# Editing a minibinder against nucleoid-associated protein AQUSIP_14800

The target was the bacterial nucleoid-associated protein AQUSIP_14800.

Target sequence: MNKPTNDKIGLNEIMKRAQEMQKKLQDIQKQVAEMEITGQSGGGVVKIVMTGQHYAKKVTLDPNLLKEDKSIIEDLIAAAINDATDKIERSLRDKMGGLAGMKMPDGLGDLPK

Starting binder sequence: SEPAEERREQNARANLKYIFALVNRGEVDAAAEVFRIEFGGDLEWAMRFLEKLIRNSDEFSPREIAIIEGLLEAVEADLAAQ

Co-folded model of the target and the binder:
């Protein structure tokens, strides 16, 4: 016999917190999809705009850079990509840190009784 | 940590290579500005990175080592002024 207990009120609170978590995750996904991060190198002579999903939107090279050896230009482009990627990872980690402050109830592993 | 540090050193080497090219062209002010922008955010890391390059000096020409030593001296002076 499944006895209804005070778990009815606790179950509602668990479901409310799960719903809040789901909404927060959706908000984070939207923020990531709308995010644009600029990576740079060479003091700004290379700039690369990337999305939160790691797609490159634009590469900008300072005209003065174009007189350098090809290998210098190529290495700086790689560095700018890495810089953008690192910035994206940090921003995502910060967004997920905000999510960690919104903990799921301990009873989530004990699904509704 | 190893892959992230490896990328950080790769990026630092790319920027340093560009600094060498600027100095070799006589564009010392531009080289200093690149260094300030790319390394100025973490001078303690920059110092250890430059010291590491000097310890592994076989990779660099005498001129490149002189540039690295000058940058290290500038970083050390800035850290002492904090």
């Amino acid at each position: 016999m499944n006895k209804p207990t005070n778990d009815k009120i606790g179950l509602n609170e668990i479901m409310k917190r799960a719903q809040e978590m789901q909404k927060k995750l959706q908000d984070i996904q939207k923020q990531v999809a709308e995010m644009e991060i600029t990576g740079q190198s060479g003091g700004g002579v290379v700039k690369i705009v990337m999305t939160g999903q790691h797609y490159a939107k634009k590469v900008t090279l300072d005209p003065n850079l174009l007189k350098e050896d090809k290998s210098i230009i190529e290495d700086l482009i790689a560095a700018a990509i890495n810089d953008a990627t690192d910035k994206i990872e940090r921003s995502l980690r910060d967004k997920m840190g905000g999510l960690a402050g919104m903990k799921m109830p301990d009873g989530l592993g004990d699904l509704p009784k | 940590s190893e892959p992230a540090e490896e990328r950080r050193e790769q990026n630092a080497r790319a920027n340093l290579k560009y600094i060498f090219a600027l100095v070799n062209r006589g564009e010392v002010d531009a080289a200093a500005e690149v260094f300030r922008i790319e390394f100025g955010g973490d001078l303690e890391w920059a110092m250890r990175f430059l010291e590491k390059l000097i310890r592994n000096s076989d990779e660099f020409s005498p001129r490149e080592i002189a540039i690295i030593e000058g940058l290290l001296e500038a970083v050390e002076a800035d850290l002492a002024a904090q």

All structures and binding effects here were computed, and experiments might show something different.

## Design 1: A21R and I37E

Carrying A21R and I37E, the binder was predicted to attach far less firmly than the starting design, which remained the baseline. On binder helix 1, A21 had only grazed target E68 and I72, whereas arginine lay against both and formed a salt bridge with E68. On helix 2, E37 kept isoleucine's contact with target G43 and added a hydrogen bond to Q40. These apparent gains did not explain the result.

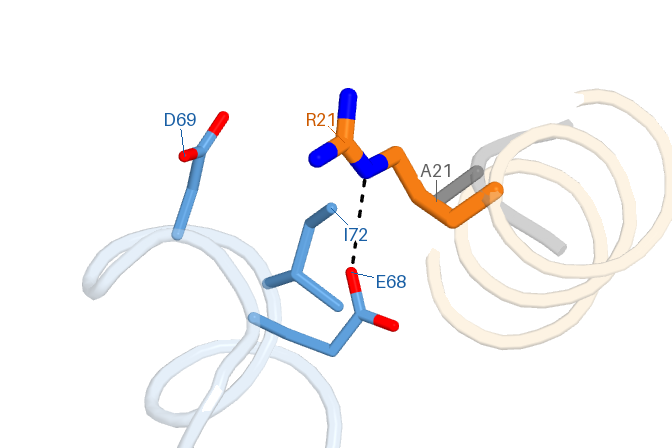
A21R near target E68, D69 and I72, with the old side chain gray, the new one orange and target residues blue. Throughout, dashed lines are the polar contacts of just the one model drawn; the description keeps to bonds found in a majority of the models.

## Design 2: Y18K and E38Q

The prediction flagged Y18K with E38Q as probably far looser than the baseline. Binder Y18, on helix 1, had nestled among target G42, V45, L65, E68, I72 and L76, while binder E38, on helix 2, had hydrogen-bonded to the backbone of the target's glycine loop at G42 and G43. The variant could not be placed reliably. A charged lysine plausibly suited tyrosine's largely hydrophobic patch poorly, though either edit could have mattered.

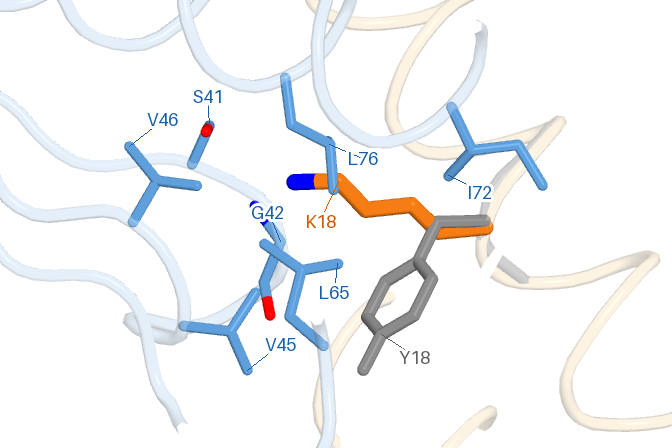
Y18K beside target G42, V45, L65, I72 and L76.

## Design 3: A14E and E38L

A14E and E38L made what was expected to be a much worse binder. No dependable arrangement emerged, leaving only the old contacts as clues. A14, on binder helix 1, had sat against target D75, so glutamate there may have introduced both crowding and charge repulsion. Leucine at binder position 38 had no polar group for hydrogen bonding to the target loop.

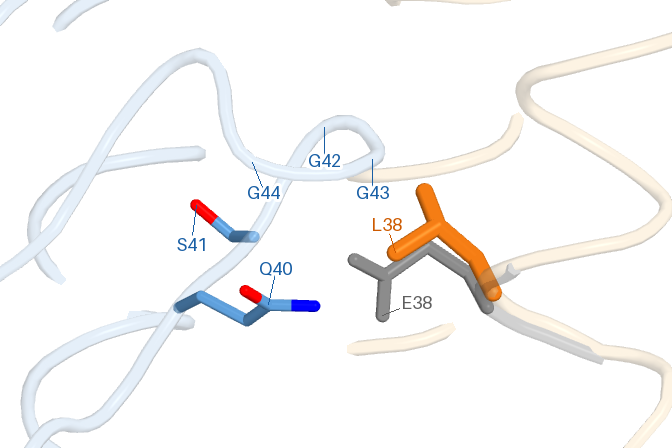
E38L beside target Q40, S41, G42, G43 and G44.

## Design 4: Y18W and L22F

With Y18W and L22F, the modelled binder held on far less firmly, and its position on the target became uncertain. Both edits enlarged side chains on helix 1, where L22 had merely brushed target E68. The bigger rings may not have fitted around the surface that binder Y18 had covered, since hydrophobic contact depends on matching shape as well as chemistry.

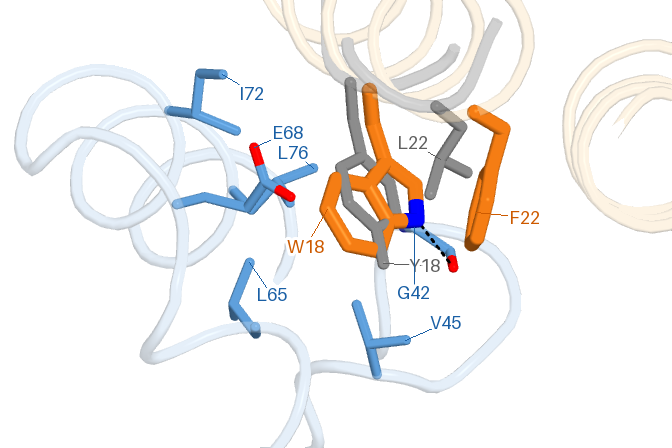
Y18W and L22F near target V45, L65, E68, I72 and L76.

## Design 5: A14Y and Y18A

A14Y with Y18A came out as probably much looser than the baseline in the prediction. Binder Y14 reached beyond target D75 to A78 and A79, but binder A18 retained only target L76 from the old tyrosine patch. Elsewhere, binder N11 settled against target N82, and binder K17 lost target I72. A ring one helical turn away apparently could not stand in for the original.

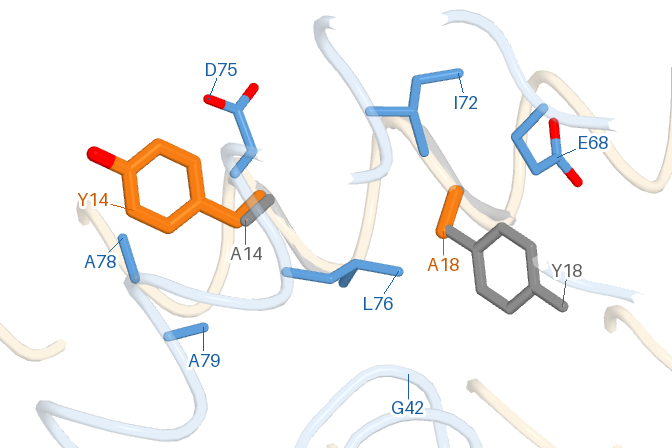
Y18A and A14Y near target I72, D75, L76, A78 and A79.

## Design 6: V34T and E38T

V34T and E38T gave a much worse predicted binder. Both sat on helix 2, facing the target's glycine loop. T34 kept valine's contact with target G42 but lost G43, and T38 made no lasting contact. Binder N11 traded its hydrogen bond to the target A79 backbone for packing against N82, and binder K17 left target I72. The threonines may have supported the loop too poorly.

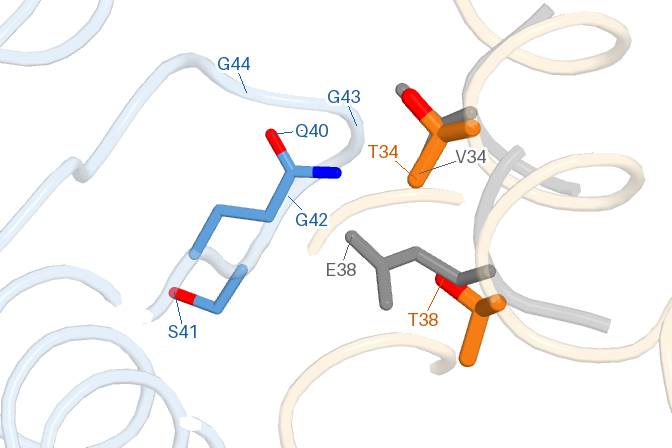
E38T and V34T beside target S41, G42 and G43.

## Design 7: Y18M and E38N

Bearing Y18M and E38N, the binder was expected to attach much less firmly, and no trustworthy complex was obtained. Methionine was hydrophobic but lacked the broad ring that had rested on target V45, L65, I72 and L76. Asparagine had less reach toward the target loop than glutamate. Either change could have contributed.

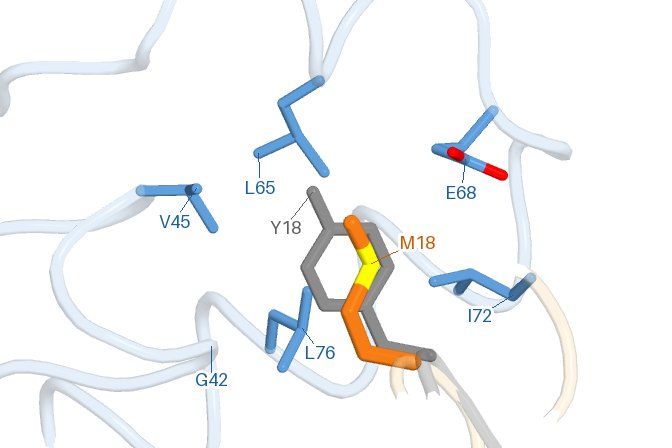
Y18M among target G42, V45, L65, E68, I72 and L76.

## Design 8: N15T and A21Q

The calculation marked N15T with A21Q as probably far looser than the baseline. N15, on binder helix 1, had hydrogen-bonded to the target G42 backbone, whereas threonine only skimmed G42 and L76. Binder Q21 gained firmer contact with target I72, but binder K17 lost both I72 and its salt bridge to D75, and binder Y18 lost target G42. The disturbance thus seemed to spread beyond the edited residues.

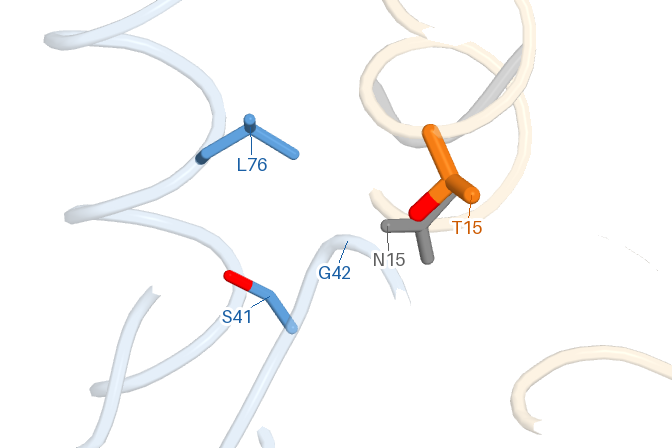
N15T near target S41, G42 and L76.

## Design 9: N11M and E38R

N11M and E38R produced a better predicted binder, which became the baseline. On helix 1, M11 gave up asparagine's hydrogen bonds to target A79 and N82 and lay along A79, N82 and D83. Binder R38 exchanged glutamate's loop contacts for a hydrogen bond to the target Q40 backbone and a salt bridge with D83.

Binder R7 also gained target T85, while binder Q10 reached target A78 and the backbone of D75. Flexible methionine may have helped seat helix 1 along the target helix, but this design could not separate the two edits.

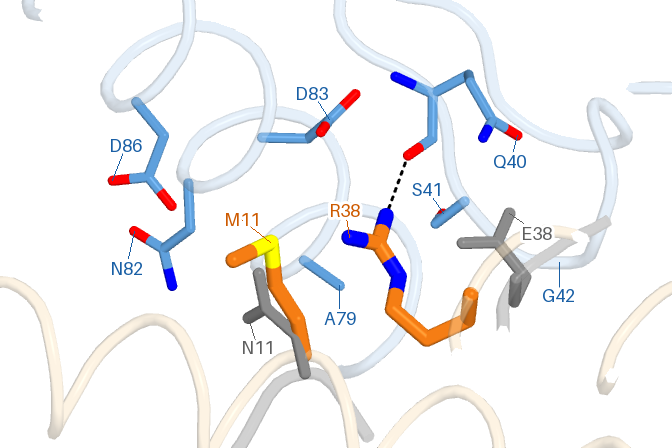
N11M and E38R near target Q40, A79, N82 and D83.

## Design 10: R7K and R38V

Carrying R7K and R38V, the binder was predicted to attach less firmly than the new baseline. On helix 1, K7 hydrogen-bonded to target N82 and T85 and kept the D86 salt bridge, but lost arginine's bridge to E89. Binder V38 gave up target Q40 and D83 and hardly reached G43, and binder Q10 lost its backbone hydrogen bonds and its contact with target A78. Arginine's broader charged group may have suited position 7 better, though that edit was not tested alone.

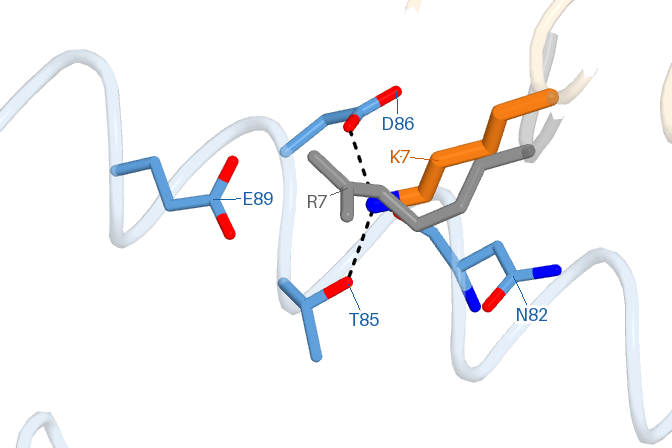
R7K beside target N82, T85, D86 and E89.

## Design 11: K17R and R38G

K17R with R38G was computed to be probably indistinguishable from the baseline, so neither edit was kept. On helix 1, R17 preserved lysine's contact with target I72 and salt bridge to D75, adding hydrogen bonds to S71. Binder G38 made no stable contact. Either a gain offset a loss, or binder R38's bonds to target Q40 and D83 had been worth little.

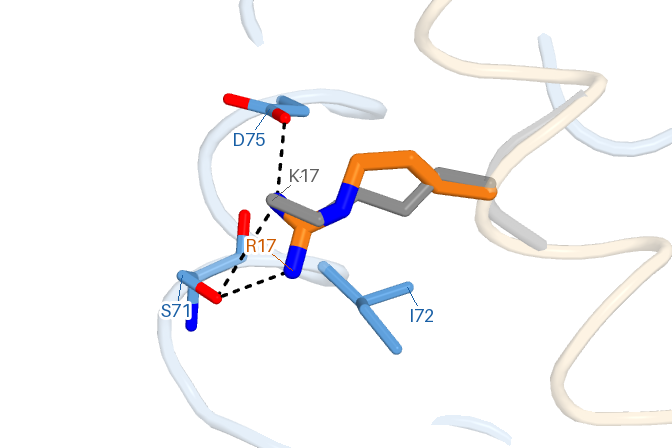
K17R beside target S71, I72 and D75.

## Design 12: Y18W and A21F

Y18W and A21F yielded a much worse binder in the prediction, with no well-defined placement. Binder Y18 and, faintly, A21 had both touched target E68 and I72, so the new rings may have competed for space. Tryptophan at position 18 had now fared badly with different partners, which was suggestive, although each partner also added bulk.

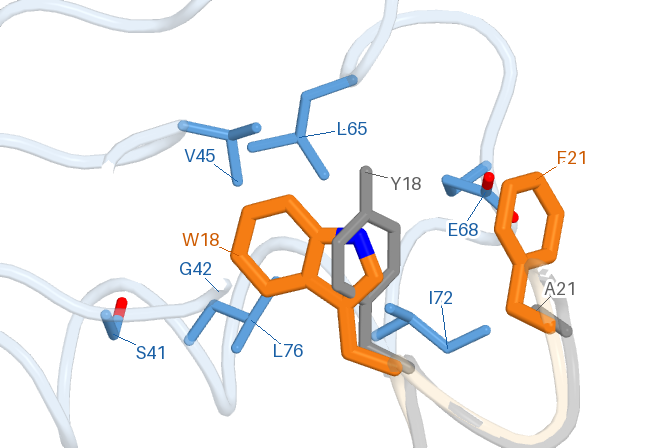
Y18W and A21F near target V45, L65, E68, I72 and L76.

## Design 13: M11W and N15Q

With M11W and N15Q, the binder was expected to hold far less firmly, and its new contacts could not be established. Rigid tryptophan may have fitted poorly where methionine had followed target A79, N82 and D83. Glutamine kept the amide of binder N15, but its extra carbon could have misaligned the hydrogen bond to the target G42 backbone.

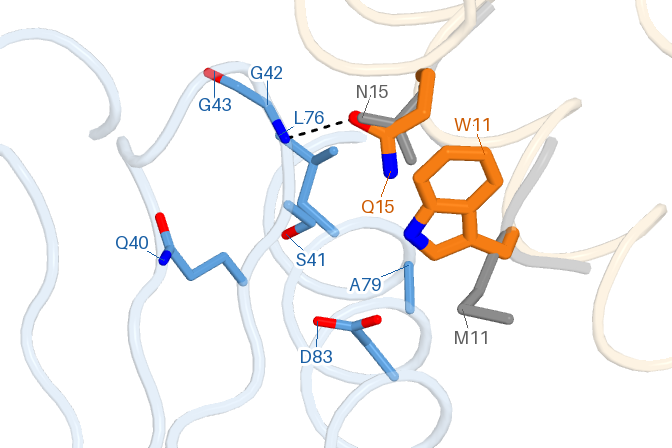
M11W and N15Q near target S41, G42, L76, A79 and D83.

## Design 14: M11E and Y18F

The prediction flagged M11E with Y18F as probably much looser than the baseline and left the binding geometry unresolved. Binder E11 would have brought a negative charge close to target D83, a plausible source of repulsion. Y18F removed only a hydroxyl, but the accompanying edit made it impossible to tell whether that group mattered.

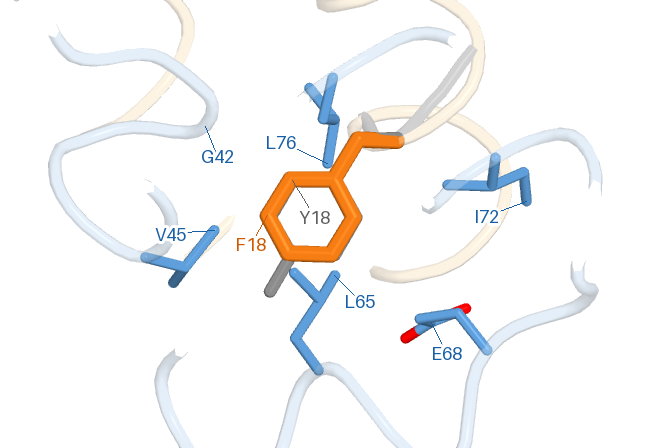
Y18F among target G42, V45, L65, E68, I72 and L76.

## Design 15: Q10K and A14N

Q10K and A14N gave a much worse modelled binder that found no convincing position. Q10, on binder helix 1, had hydrogen-bonded to target N82 and the backbones of D75 and A79. An amide can both donate and accept such bonds, whereas lysine only donates. Binder A14 had rested against target D75 and L76, perhaps leaving too little room for asparagine.

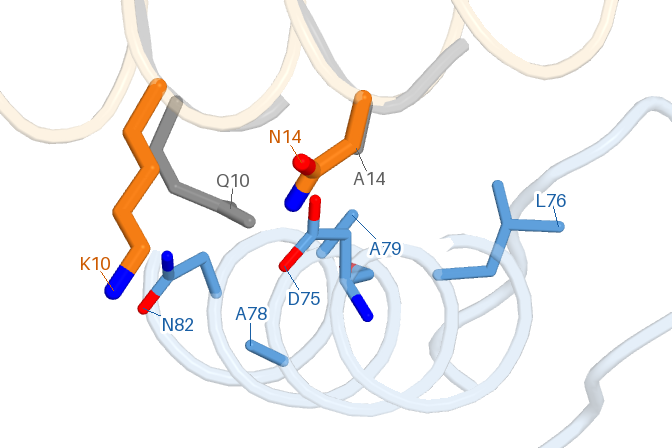
Q10K and A14N beside target D75, L76, A78, A79 and N82.

## Design 16: Q10I and A14K

Bearing Q10I and A14K, the binder was predicted to attach far less firmly, again without a reliable structure for the complex. Isoleucine could not reproduce the side-chain hydrogen bonds of binder Q10. Lysine at position 14 offered a charge complementary to target D75, yet may have been too large. Every design that enlarged binder A14 had fared badly, though always alongside another edit.

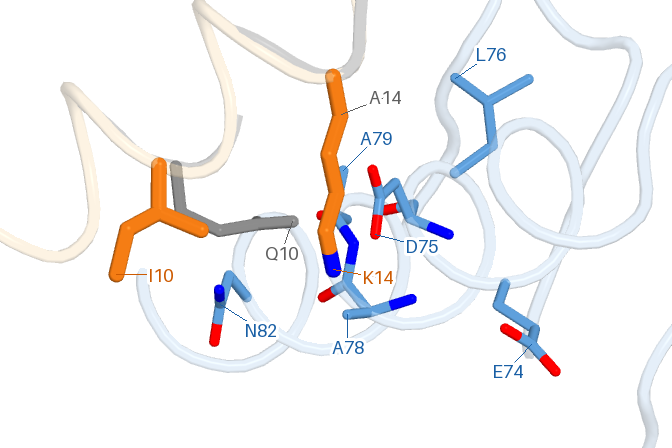
Q10I and A14K beside target D75, L76, A78, A79 and N82.

## Design 17: R38E and A66E

R38E with A66E was computed to be probably tighter than the baseline, and both edits were carried forward. Restoring binder E38 gave up target Q40 and D83 but recovered contact with S41 and the hydrogen bonds to the G42 and G43 backbone. Glycines leave their backbone NH groups accessible, which plausibly suited a carboxylate. Binder position 66, on helix 4, made no persistent target contact before or after, although an indirect contribution could not be excluded.

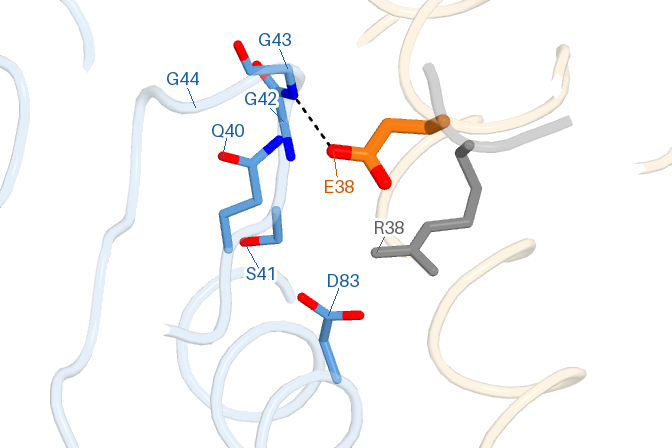
R38E near target Q40, S41, G42, G43 and D83.

## Design 18: A21E and R25F

A21E and R25F made what was expected to be a much worse binder, whose placement was unclear. R25, on binder helix 1, had formed a salt bridge with target E68, which phenylalanine could not supply. Binder E21 would also have put a negative charge near that same glutamate, so together the edits may have turned local attraction into repulsion.

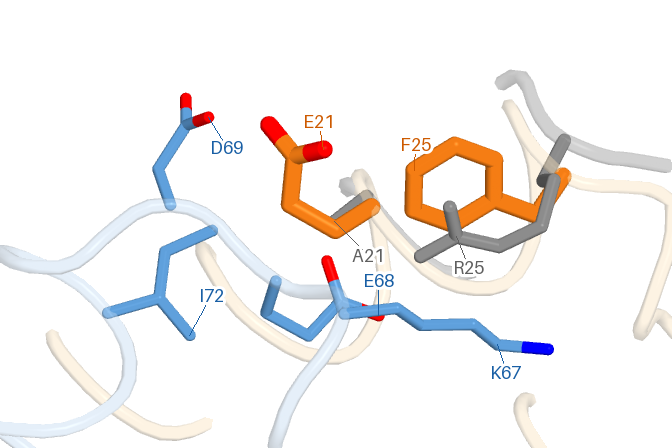
R25F and A21E near target K67, E68, D69 and I72.

## Design 19: M11Y and A21R

Carrying M11Y and A21R, the modelled binder attached less firmly, and the baseline stood. Binder Y11 kept target A79 and D83, lost N82, and reached S41 and the Q40 backbone. Binder R21 formed salt bridges with target E68 and D69. Meanwhile, binder R7 lost target N82, T85 and E89, a cost that may have outweighed the new interactions.

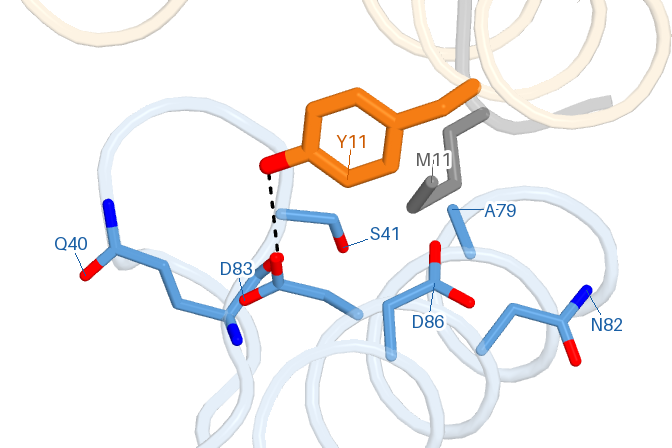
M11Y near target Q40, S41, A79, N82 and D83.

## The resulting binder

Design 17 was the best overall and was predicted to bind better than the start, with a confidently modelled interface. It differed from the start only by N11M and A66E, because position 38 had returned to glutamate. Of these edits, only N11M lay at the interface, making it the likelier contributor, though neither was tested alone.

Final binder sequence: SEPAEERREQMARANLKYIFALVNRGEVDAAAEVFRIEFGGDLEWAMRFLEKLIRNSDEFSPREIEIIEGLLEAVEADLAAQ

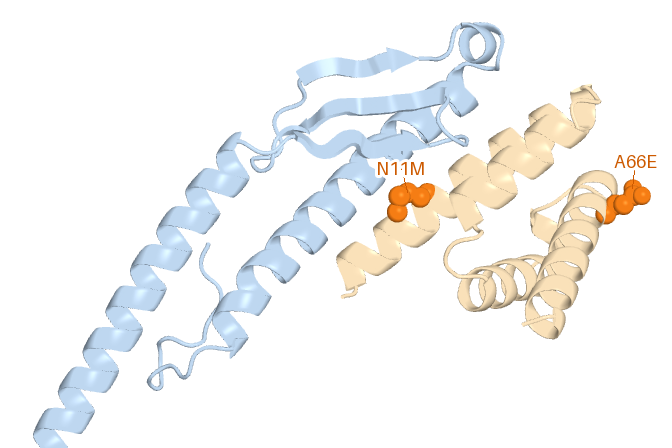
The final complex, with the target pale blue, the binder pale orange and side chains that differ from the start as orange spheres.

## What this target wants from a binder

The predictions favored a binder whose first helix carried most of the interface. Binder Y18 covered the hydrophobic patch of target V45, L65, I72 and L76, flexible M11 lay along target A79, N82 and D83, and small A14 fitted against target D75 and L76. Positive binder side chains met the target's acids: R7 paired with D86 and E89, K17 with D75, and R25 with E68.

They also favored polar groups that reached the target's backbone, namely the amides of binder Q10 and N15 and the carboxylate of binder E38. Beside E38 on helix 2, nonpolar V34 and I37 rested on the target's glycine loop.

Because edits came in pairs, the cautions remained inferences. The predictions argued against replacing binder Y18, enlarging A14 or A21, changing the amides at 10 and 15, putting an aromatic ring at 11, or placing acids opposite target E68, D75 and D83. Added salt bridges did not ensure better predicted binding, and the favored designs kept the helix 1 contacts at positions 7, 15 and 18 in place.